Researcher: A tryptophan sits on a helix at this site, near a group of leucines, with arginines on the neighbouring strands. The target is UPF0102 protein H9862_00275 from Akkermansia, or possibly one domain of it, and the binder is a 71-residue minibinder.

Target sequence: MHRWRCPWSSEETPDRRRLGRYGELVAASWLRARGMKVLRRNFRWGRSGELDLVCRDGDTLVFVEVKSLSTERFGAPSQHVDVRKRRMLRCGAVKWMSLLGWRVSFRFDVVEVTLAGGKRPQVTYCPHAFSLREGDVSRSSEPR

Starting binder: QEEPYTPRRIYQLVEASALAAEAGRDPERFLALVRARPDLGITRAEARRMLRVFAPEVSDEEIERLLDEFM

Co-folded model of the target and the binder:
Amino acid sequence: MHRWRCPWSSEETPDRRRLGRYGELVAASWLRARGMKVLRRNFRWGRSGELDLVCRDGDTLVFVEVKSLSTERFGAPSQHVDVRKRRMLRCGAVKWMSLLGWRVSFRFDVVEVTLAGGKRPQVTYCPHAFSLREGDVSRSSEPR
Amino acid sequence: QEEPYTPRRIYQLVEASALAAEAGRDPERFLALVRARPDLGITRAEARRMLRVFAPEVSDEEIERLLDEFM
């Protein structure tokens, strides 16, 4: 998979949607090479709870956020997922866990993919990037 | 204590959850999709749980009627 080249030229700037799609394909291939099974891509419950990748690592369900960057990097990779994005990921994960009856171990991972036109992708992997907050699951079966 | 899901069971339930998304909140469409996939081994209790998660506006009575028809 690392032999892939970005499907746009070095003079072309991809729109954000195209960048995100290619970054997700790269991330999925990279995670598979590390022994994960990619179960779903771009899974969404209506307008909220979108998840980039849903994977399995052994008996653990892994919710993966993919960060796609179109520029060359200086310094250390970003490890942060902003607060609003984490909230959305947690919402999506809670829906998945509710469908599964909460009988599966799970975690959140982040994969950062840097995509410069005409170059091979660069991947930075952050396993266990964050967790659910208190209260996210306390009464998942009990609405008001 | 309930037993953890096997990797195979995780696959089956994740696939069934994707059928729920495909059904677009339509419980009849969801159950038809599940019925077409007996390899997933979705139980009545699991189908009920999934319907309550993705189609919460459907009454319990209608859910049971649909389950009787499809499962």
């Amino acid at each position: 998979m690392h032999r892939w080249r970005c499907p746009w030229s070095s003079e072309e700037t991809p729109d954000r949607r195209r960048l995100g799609r290619y970054g997700e394909l790269v991330a999925a291939s990279w995670l598979r090479a590390r022994g994960m099974k990619v179960l779903r891509r771009n899974f969404r419950w209506g307008r909220s709870g979108e998840l980039d990748l849903v994977c399995r690592d052994g008996d653990t369900l892994v919710f993966v956020e993919v960060k796609s960057l179109s520029t060359e990097r200086f310094g250390a990779p970003s490890q942060h997922v902003d607060v609003r994005k984490r909230r959305m990921l947690r919402c999506g994960a809670v829906k998945w866990m509710s469908l599964l009856g909460w009988r599966v171990s799970f975690r959140f991972d982040v994969v950062e993919v840097t995509l410069a036109g005409g170059k091979r992708p660069q991947v930075t992997y952050c396993p266990h990037a964050f967790s659910l907050r208190e209260g996210d699951v306390s009464r998942s079966s009990e609405p008001r | 204590q309930e037993e953890p899901y096997t990797p195979r069971r995780i696959y089956q339930l994740v696939e069934a959850s994707a059928l729920a998304a495909e059904a677009g909140r339509d419980p009849e469409r969801f159950l038809a999709l599940v019925r077409a996939r007996p390899d997933l081994g979705i139980t009545r209790a699991e189908a009920r749980r999934m319907l309550r998660v993705f189609a919460p506006e459907v009454s319990d009575e209608e859910i049971e009627r649909l389950l009787d028809e499809f499962m």

Modeller: Every structure and binding outcome here is computed, not measured.

Researcher: The first candidate combines V34I in the binder's helix 2 with E46D in helix 3. Neither original residue keeps a steady contact with the target.

Modeller: The pair ranks better and becomes the running best. Neither new residue engages the target either, so the contacts don't explain the gain, and neither substitution can be credited alone.

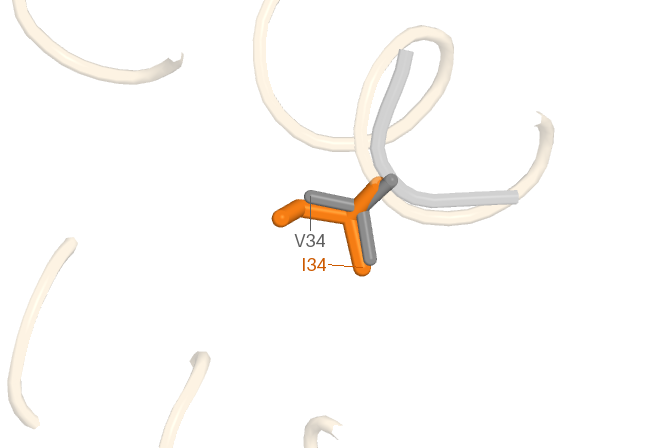
V34I, with no target residue close enough to draw; in close-ups the old side chain is gray, the new one orange and target residues blue. In every panel, a dashed line is a polar contact in that particular model; the description keeps to bonds found in a majority of the models.

Researcher: What about R25Q? The binder's Arg25, in a loop, only grazes target Arg144.

Modeller: Predicted affinity decreases, so Arg25 stays. The glutamine just brushes target Trp45, and such faint contacts offer no clear reason.

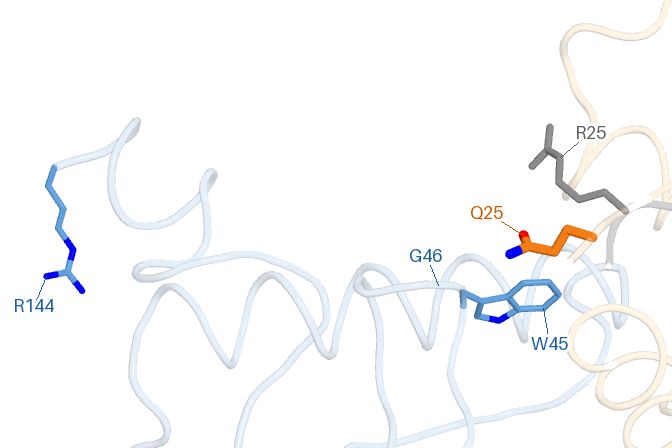
R25Q with target Trp45, Gly46 and Arg144.

Researcher: Ser17, on binder helix 1, lies against target Trp96 and Leu99. How does S17M fare?

Modeller: It is a predicted loss and is dropped. Methionine adds target Leu100, and binder Arg25 meets target Trp45, yet more contact doesn't help. Perhaps the long, flexible chain fits awkwardly or is costly to hold still.

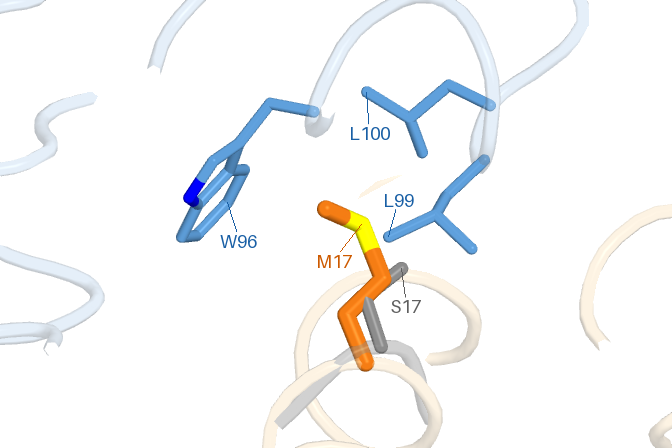
S17M with target Trp96, Leu99 and Leu100.

Researcher: Val14, on the same helix, rests on target Leu39 and Trp96. What does V14A do?

Modeller: It ranks far worse, and valine stays. The complex can't be modelled with confidence, so there are no contacts to read. Removing valine's methyl groups plausibly leaves a gap in the hydrophobic interface.

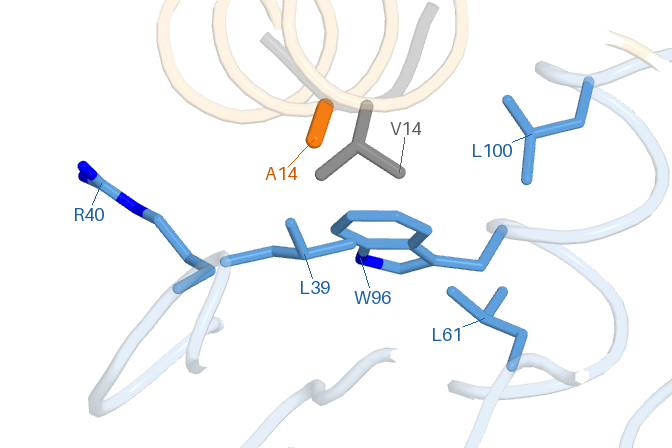
V14A with target Leu39, Arg40, Leu61, Trp96 and Leu100.

Researcher: And S17I, replacing that serine beside target Trp96 and Leu99?

Modeller: That gives a large predicted gain and a new running best. Isoleucine touches target Phe43, Trp96, Leu99 and Leu100, while binder Arg25 settles against target Trp45. Methionine is hydrophobic too, so shape probably matters: a compact, branched chain seems to fill this patch better.

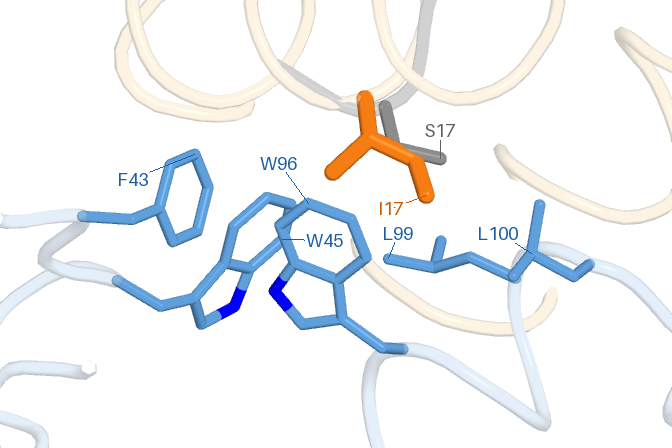
S17I with target Phe43, Trp45, Trp96, Leu99 and Leu100.

Researcher: Arg49, on binder helix 3, hydrogen-bonds to the backbone of target Leu99 and lies along Leu100 and Gly101. What follows from R49G?

Modeller: Predicted affinity decreases sharply, so it is discarded. Glycine has no lasting target contact. The arginine probably secures the end of the target helix, where backbone carbonyls are free to accept hydrogen bonds, and glycine may also loosen the binder's own helix.

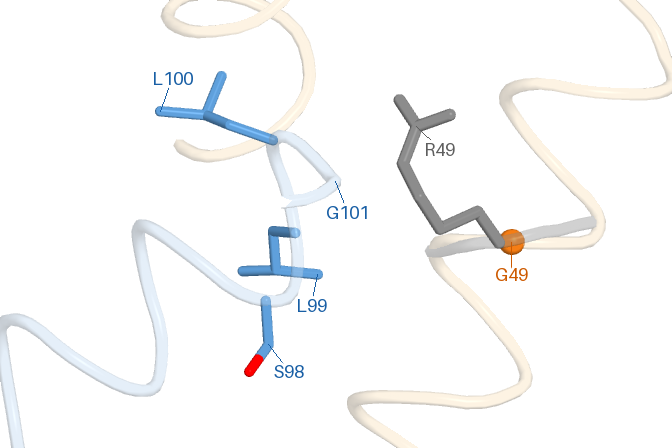
R49G with target Ser98, Leu99, Leu100 and Gly101.

Researcher: Phe54, further along helix 3, leans on target Trp45. What about F54M?

Modeller: It ranks about the same, and Phe54 stays. Methionine still meets Trp45, suggesting a ring isn't essential. Target Lys95 gains a contact with binder Val53 but also lies near the like-charged binder Arg25.

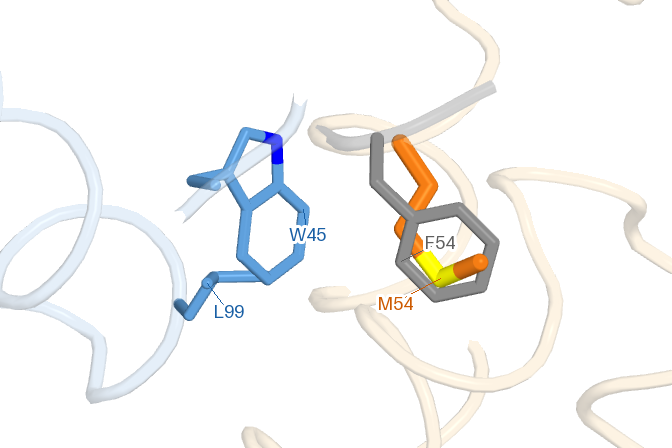
F54M with target Trp45 and Leu99.

Researcher: The binder's loop residue Tyr5 touches target Leu100, Arg103 and Val104. Its side chain hydrogen-bonds to the Leu100 backbone, and its backbone to that of Arg103. How does Y5N do?

Modeller: It is predicted to destabilize the complex greatly and isn't kept. Asparagine trades all of that for a hydrogen bond to the backbone of target Asp59, and binder Glu3 loses its bond to Arg103. The ring likely anchors this whole stretch.

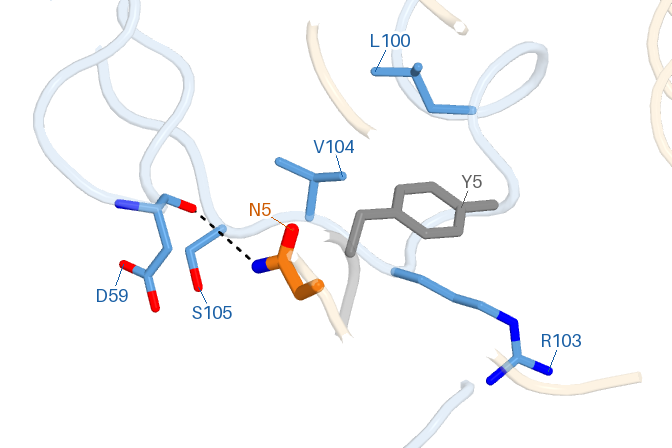
Y5N with target Asp59, Leu100, Arg103, Val104 and Ser105.

Researcher: What of E3L, in the same loop, where Glu3 makes that backbone hydrogen bond to target Arg103?

Modeller: Predicted affinity is essentially unchanged, and Glu3 remains. Leucine keeps the bond, as expected of one that doesn't use the binder's side chain.

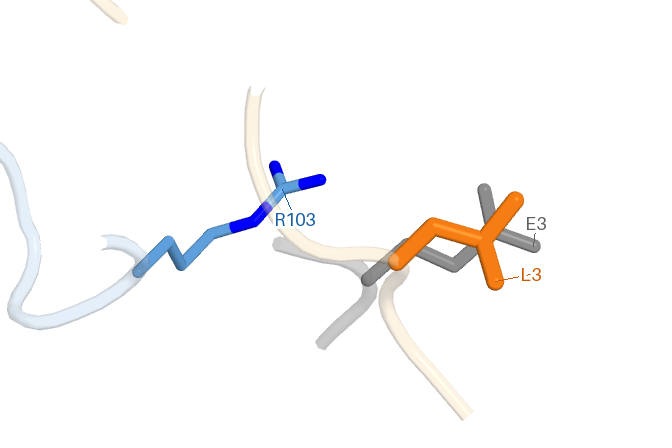
E3L with target Arg103.

Researcher: Y5F removes just the hydroxyl from the tyrosine lying against target Leu100, Arg103 and Val104. What happens?

Modeller: This candidate is expected to be a weaker binder, so tyrosine stays. The ring contacts and the backbone bond to Arg103 survive, but the hydrogen bond to Leu100 goes, and binder Ile10 loses target Arg56 and Asp59. The loss is smaller than with asparagine, suggesting that ring and hydroxyl both contribute.

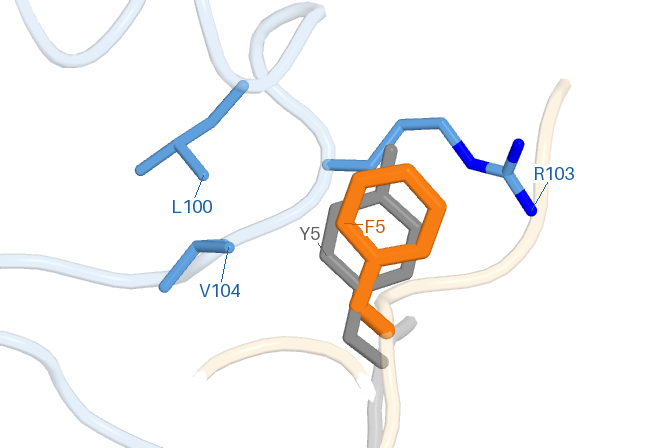
Y5F with target Leu100, Arg103 and Val104.

Researcher: How about F54W, enlarging the ring that rests on target Trp45?

Modeller: It ranks worse and is set aside. Tryptophan still touches Trp45, but binder Arg25 no longer does. With methionine tolerated, extra bulk may be the problem.

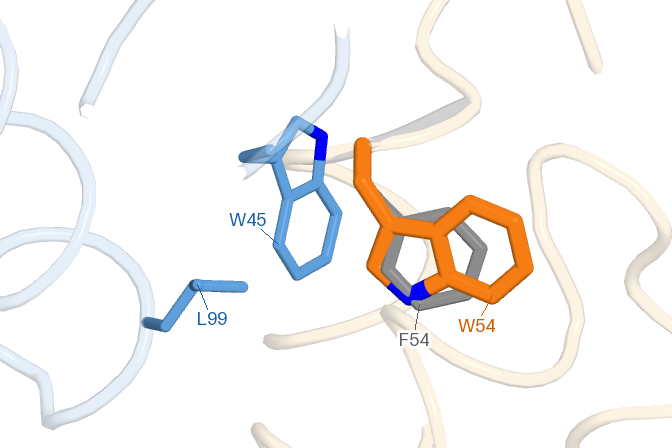
F54W with target Trp45 and Leu99.

Researcher: Ile10, on binder helix 1, sits against target Arg56, Asp59 and Val104. What does I10Y bring?

Modeller: A large predicted loss, so Ile10 stays. Tyrosine keeps Arg56 and Val104 but not Asp59. Binder Tyr5 loses its backbone bond to target Arg103, Pro7 leaves target Arg56, and Arg25 leaves target Trp45. Such scattered changes suggest the ring pushes the binder out of position.

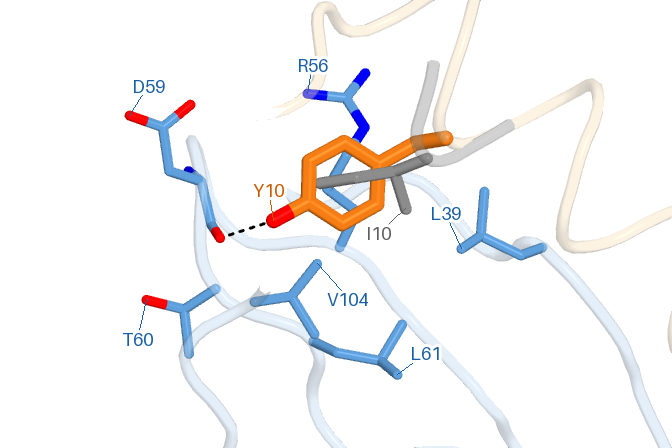
I10Y with target Leu39, Arg56, Asp59, Thr60, Leu61 and Val104.

Researcher: And R49D, reversing the charge of the arginine that bonds to target Leu99 and touches Leu100 and Gly101?

Modeller: It ranks far worse and isn't adopted. Like glycine, aspartate holds no steady contact. It is short, can't donate that hydrogen bond, and is probably unwelcome near the carbonyl oxygens ending the target helix.

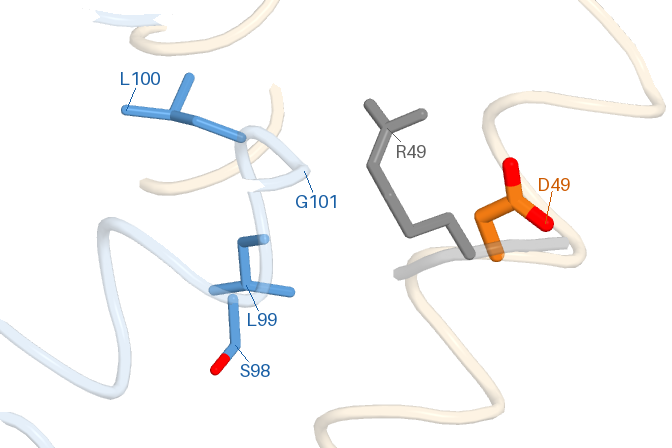
R49D with target Ser98, Leu99, Leu100 and Gly101.

Researcher: Tyr11, on binder helix 1, has no settled contact with the target. What does Y11D do?

Modeller: Predicted affinity increases, making this the running best. Aspartate lies against target Lys37 and forms salt bridges with it and Arg56. Binder Ile10 also gains target Leu61, and Val14 gains target Arg40. A small acid seems to complement these basic strands.

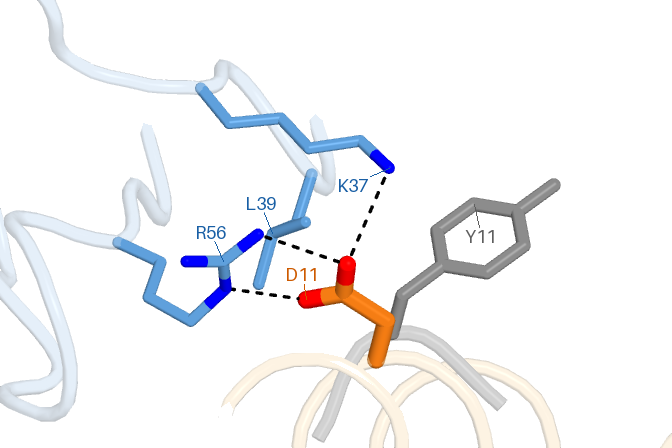
Y11D with target Lys37, Leu39 and Arg56.

Researcher: What about E15I together with R49Q? Glu15, on binder helix 1, forms a salt bridge with target Arg40, and Arg49 holds the target's Leu99 to Gly101 stretch.

Modeller: The pair is expected to be a much weaker binder, and neither is kept. Ile15 makes no steady contact, and Gln49 bonds to the backbone of target Ser98 instead. Binder Tyr5 swaps its hydrogen bond to target Leu100 for one to Arg103, Val14 loses target Arg40, and Ile17 gains target Trp45. Earlier results make Arg49's removal a suspect, but the two effects can't be separated.

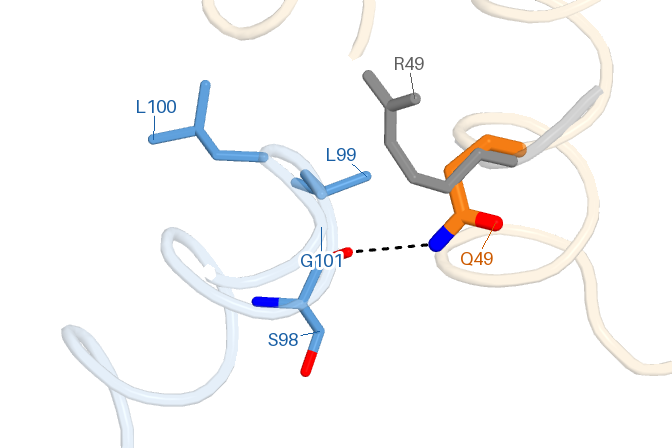
R49Q with target Ser98, Leu99, Leu100 and Gly101.

Researcher: And E15R alone, replacing the glutamate paired with target Arg40?

Modeller: There is no appreciable predicted change, and Glu15 stays. The salt bridge gives way to neighbouring positive charges, so it apparently contributes little, perhaps because water screens this spot.

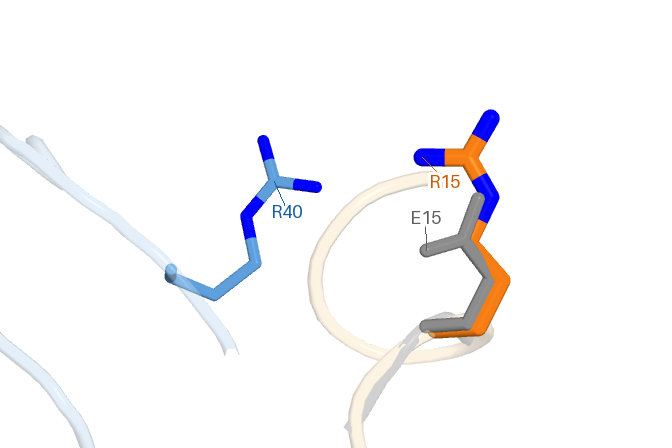
E15R with target Arg40.

Researcher: Binder Val14 now touches target Leu39, Arg40 and Trp96. How does V14Y fare?

Modeller: It is predicted to destabilize the complex severely, so valine remains. Tyrosine keeps those neighbours and hydrogen-bonds to the Leu39 backbone, but binder Glu15 and Ala18 lose target Arg40, and Ala21 loses target Phe43. The ring probably props the helix away. Given the alanine result, this space seems sized for valine.

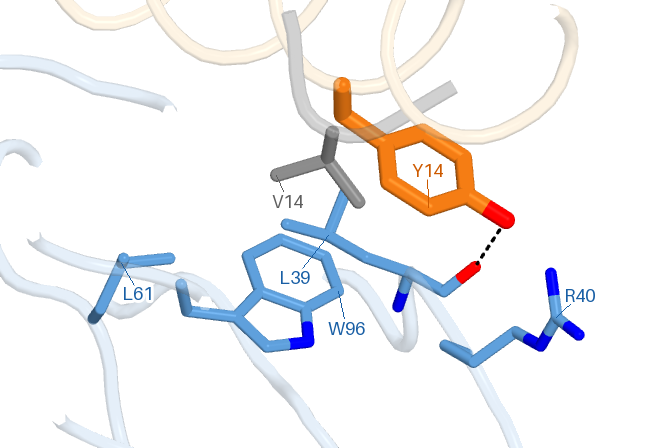
V14Y with target Leu39, Arg40, Leu61 and Trp96.

Researcher: Which design is best overall?

Modeller: The one carrying V34I, E46D, S17I and Y11D. It ranks far better than the start, and its interface is predicted with confidence.

Final binder: QEEPYTPRRIDQLVEAIALAAEAGRDPERFLALIRARPDLGITRADARRMLRVFAPEVSDEEIERLLDEFM

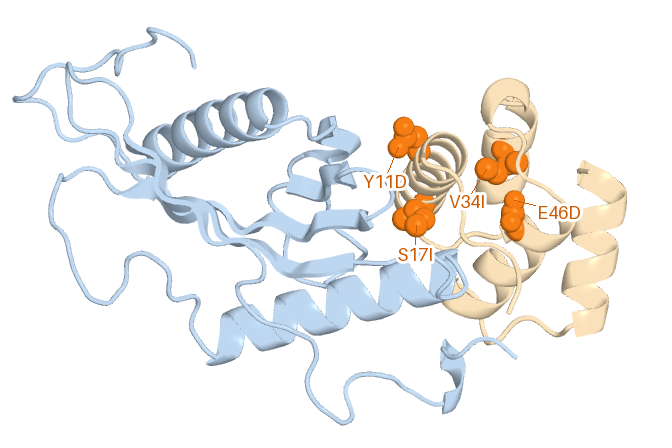
The whole final complex, with the target pale blue, the binder pale orange and side chains that differ from the start as orange spheres.

Researcher: So what does this target want from a binder?

Modeller: The predictions favor compact, branched hydrophobic side chains along binder helix 1: Ile10 by target Leu61 and Val104, Val14 against Leu39 and Trp96, and Ile17 among Phe43, Trp96, Leu99 and Leu100. Around that core, they favor binder Tyr5 and Arg49 hydrogen-bonding to the backbone at the end of the target helix, and an acid at position 11 facing target Lys37 and Arg56. Binder positions 3 and 15 look tolerant, and position 54 accepts phenylalanine or methionine against target Trp45.

They disfavor tyrosine at binder positions 10 and 14, alanine at 14, methionine at 17, glutamine at 25 and tryptophan at 54, as well as giving up Tyr5's ring or hydroxyl or Arg49's long, basic side chain.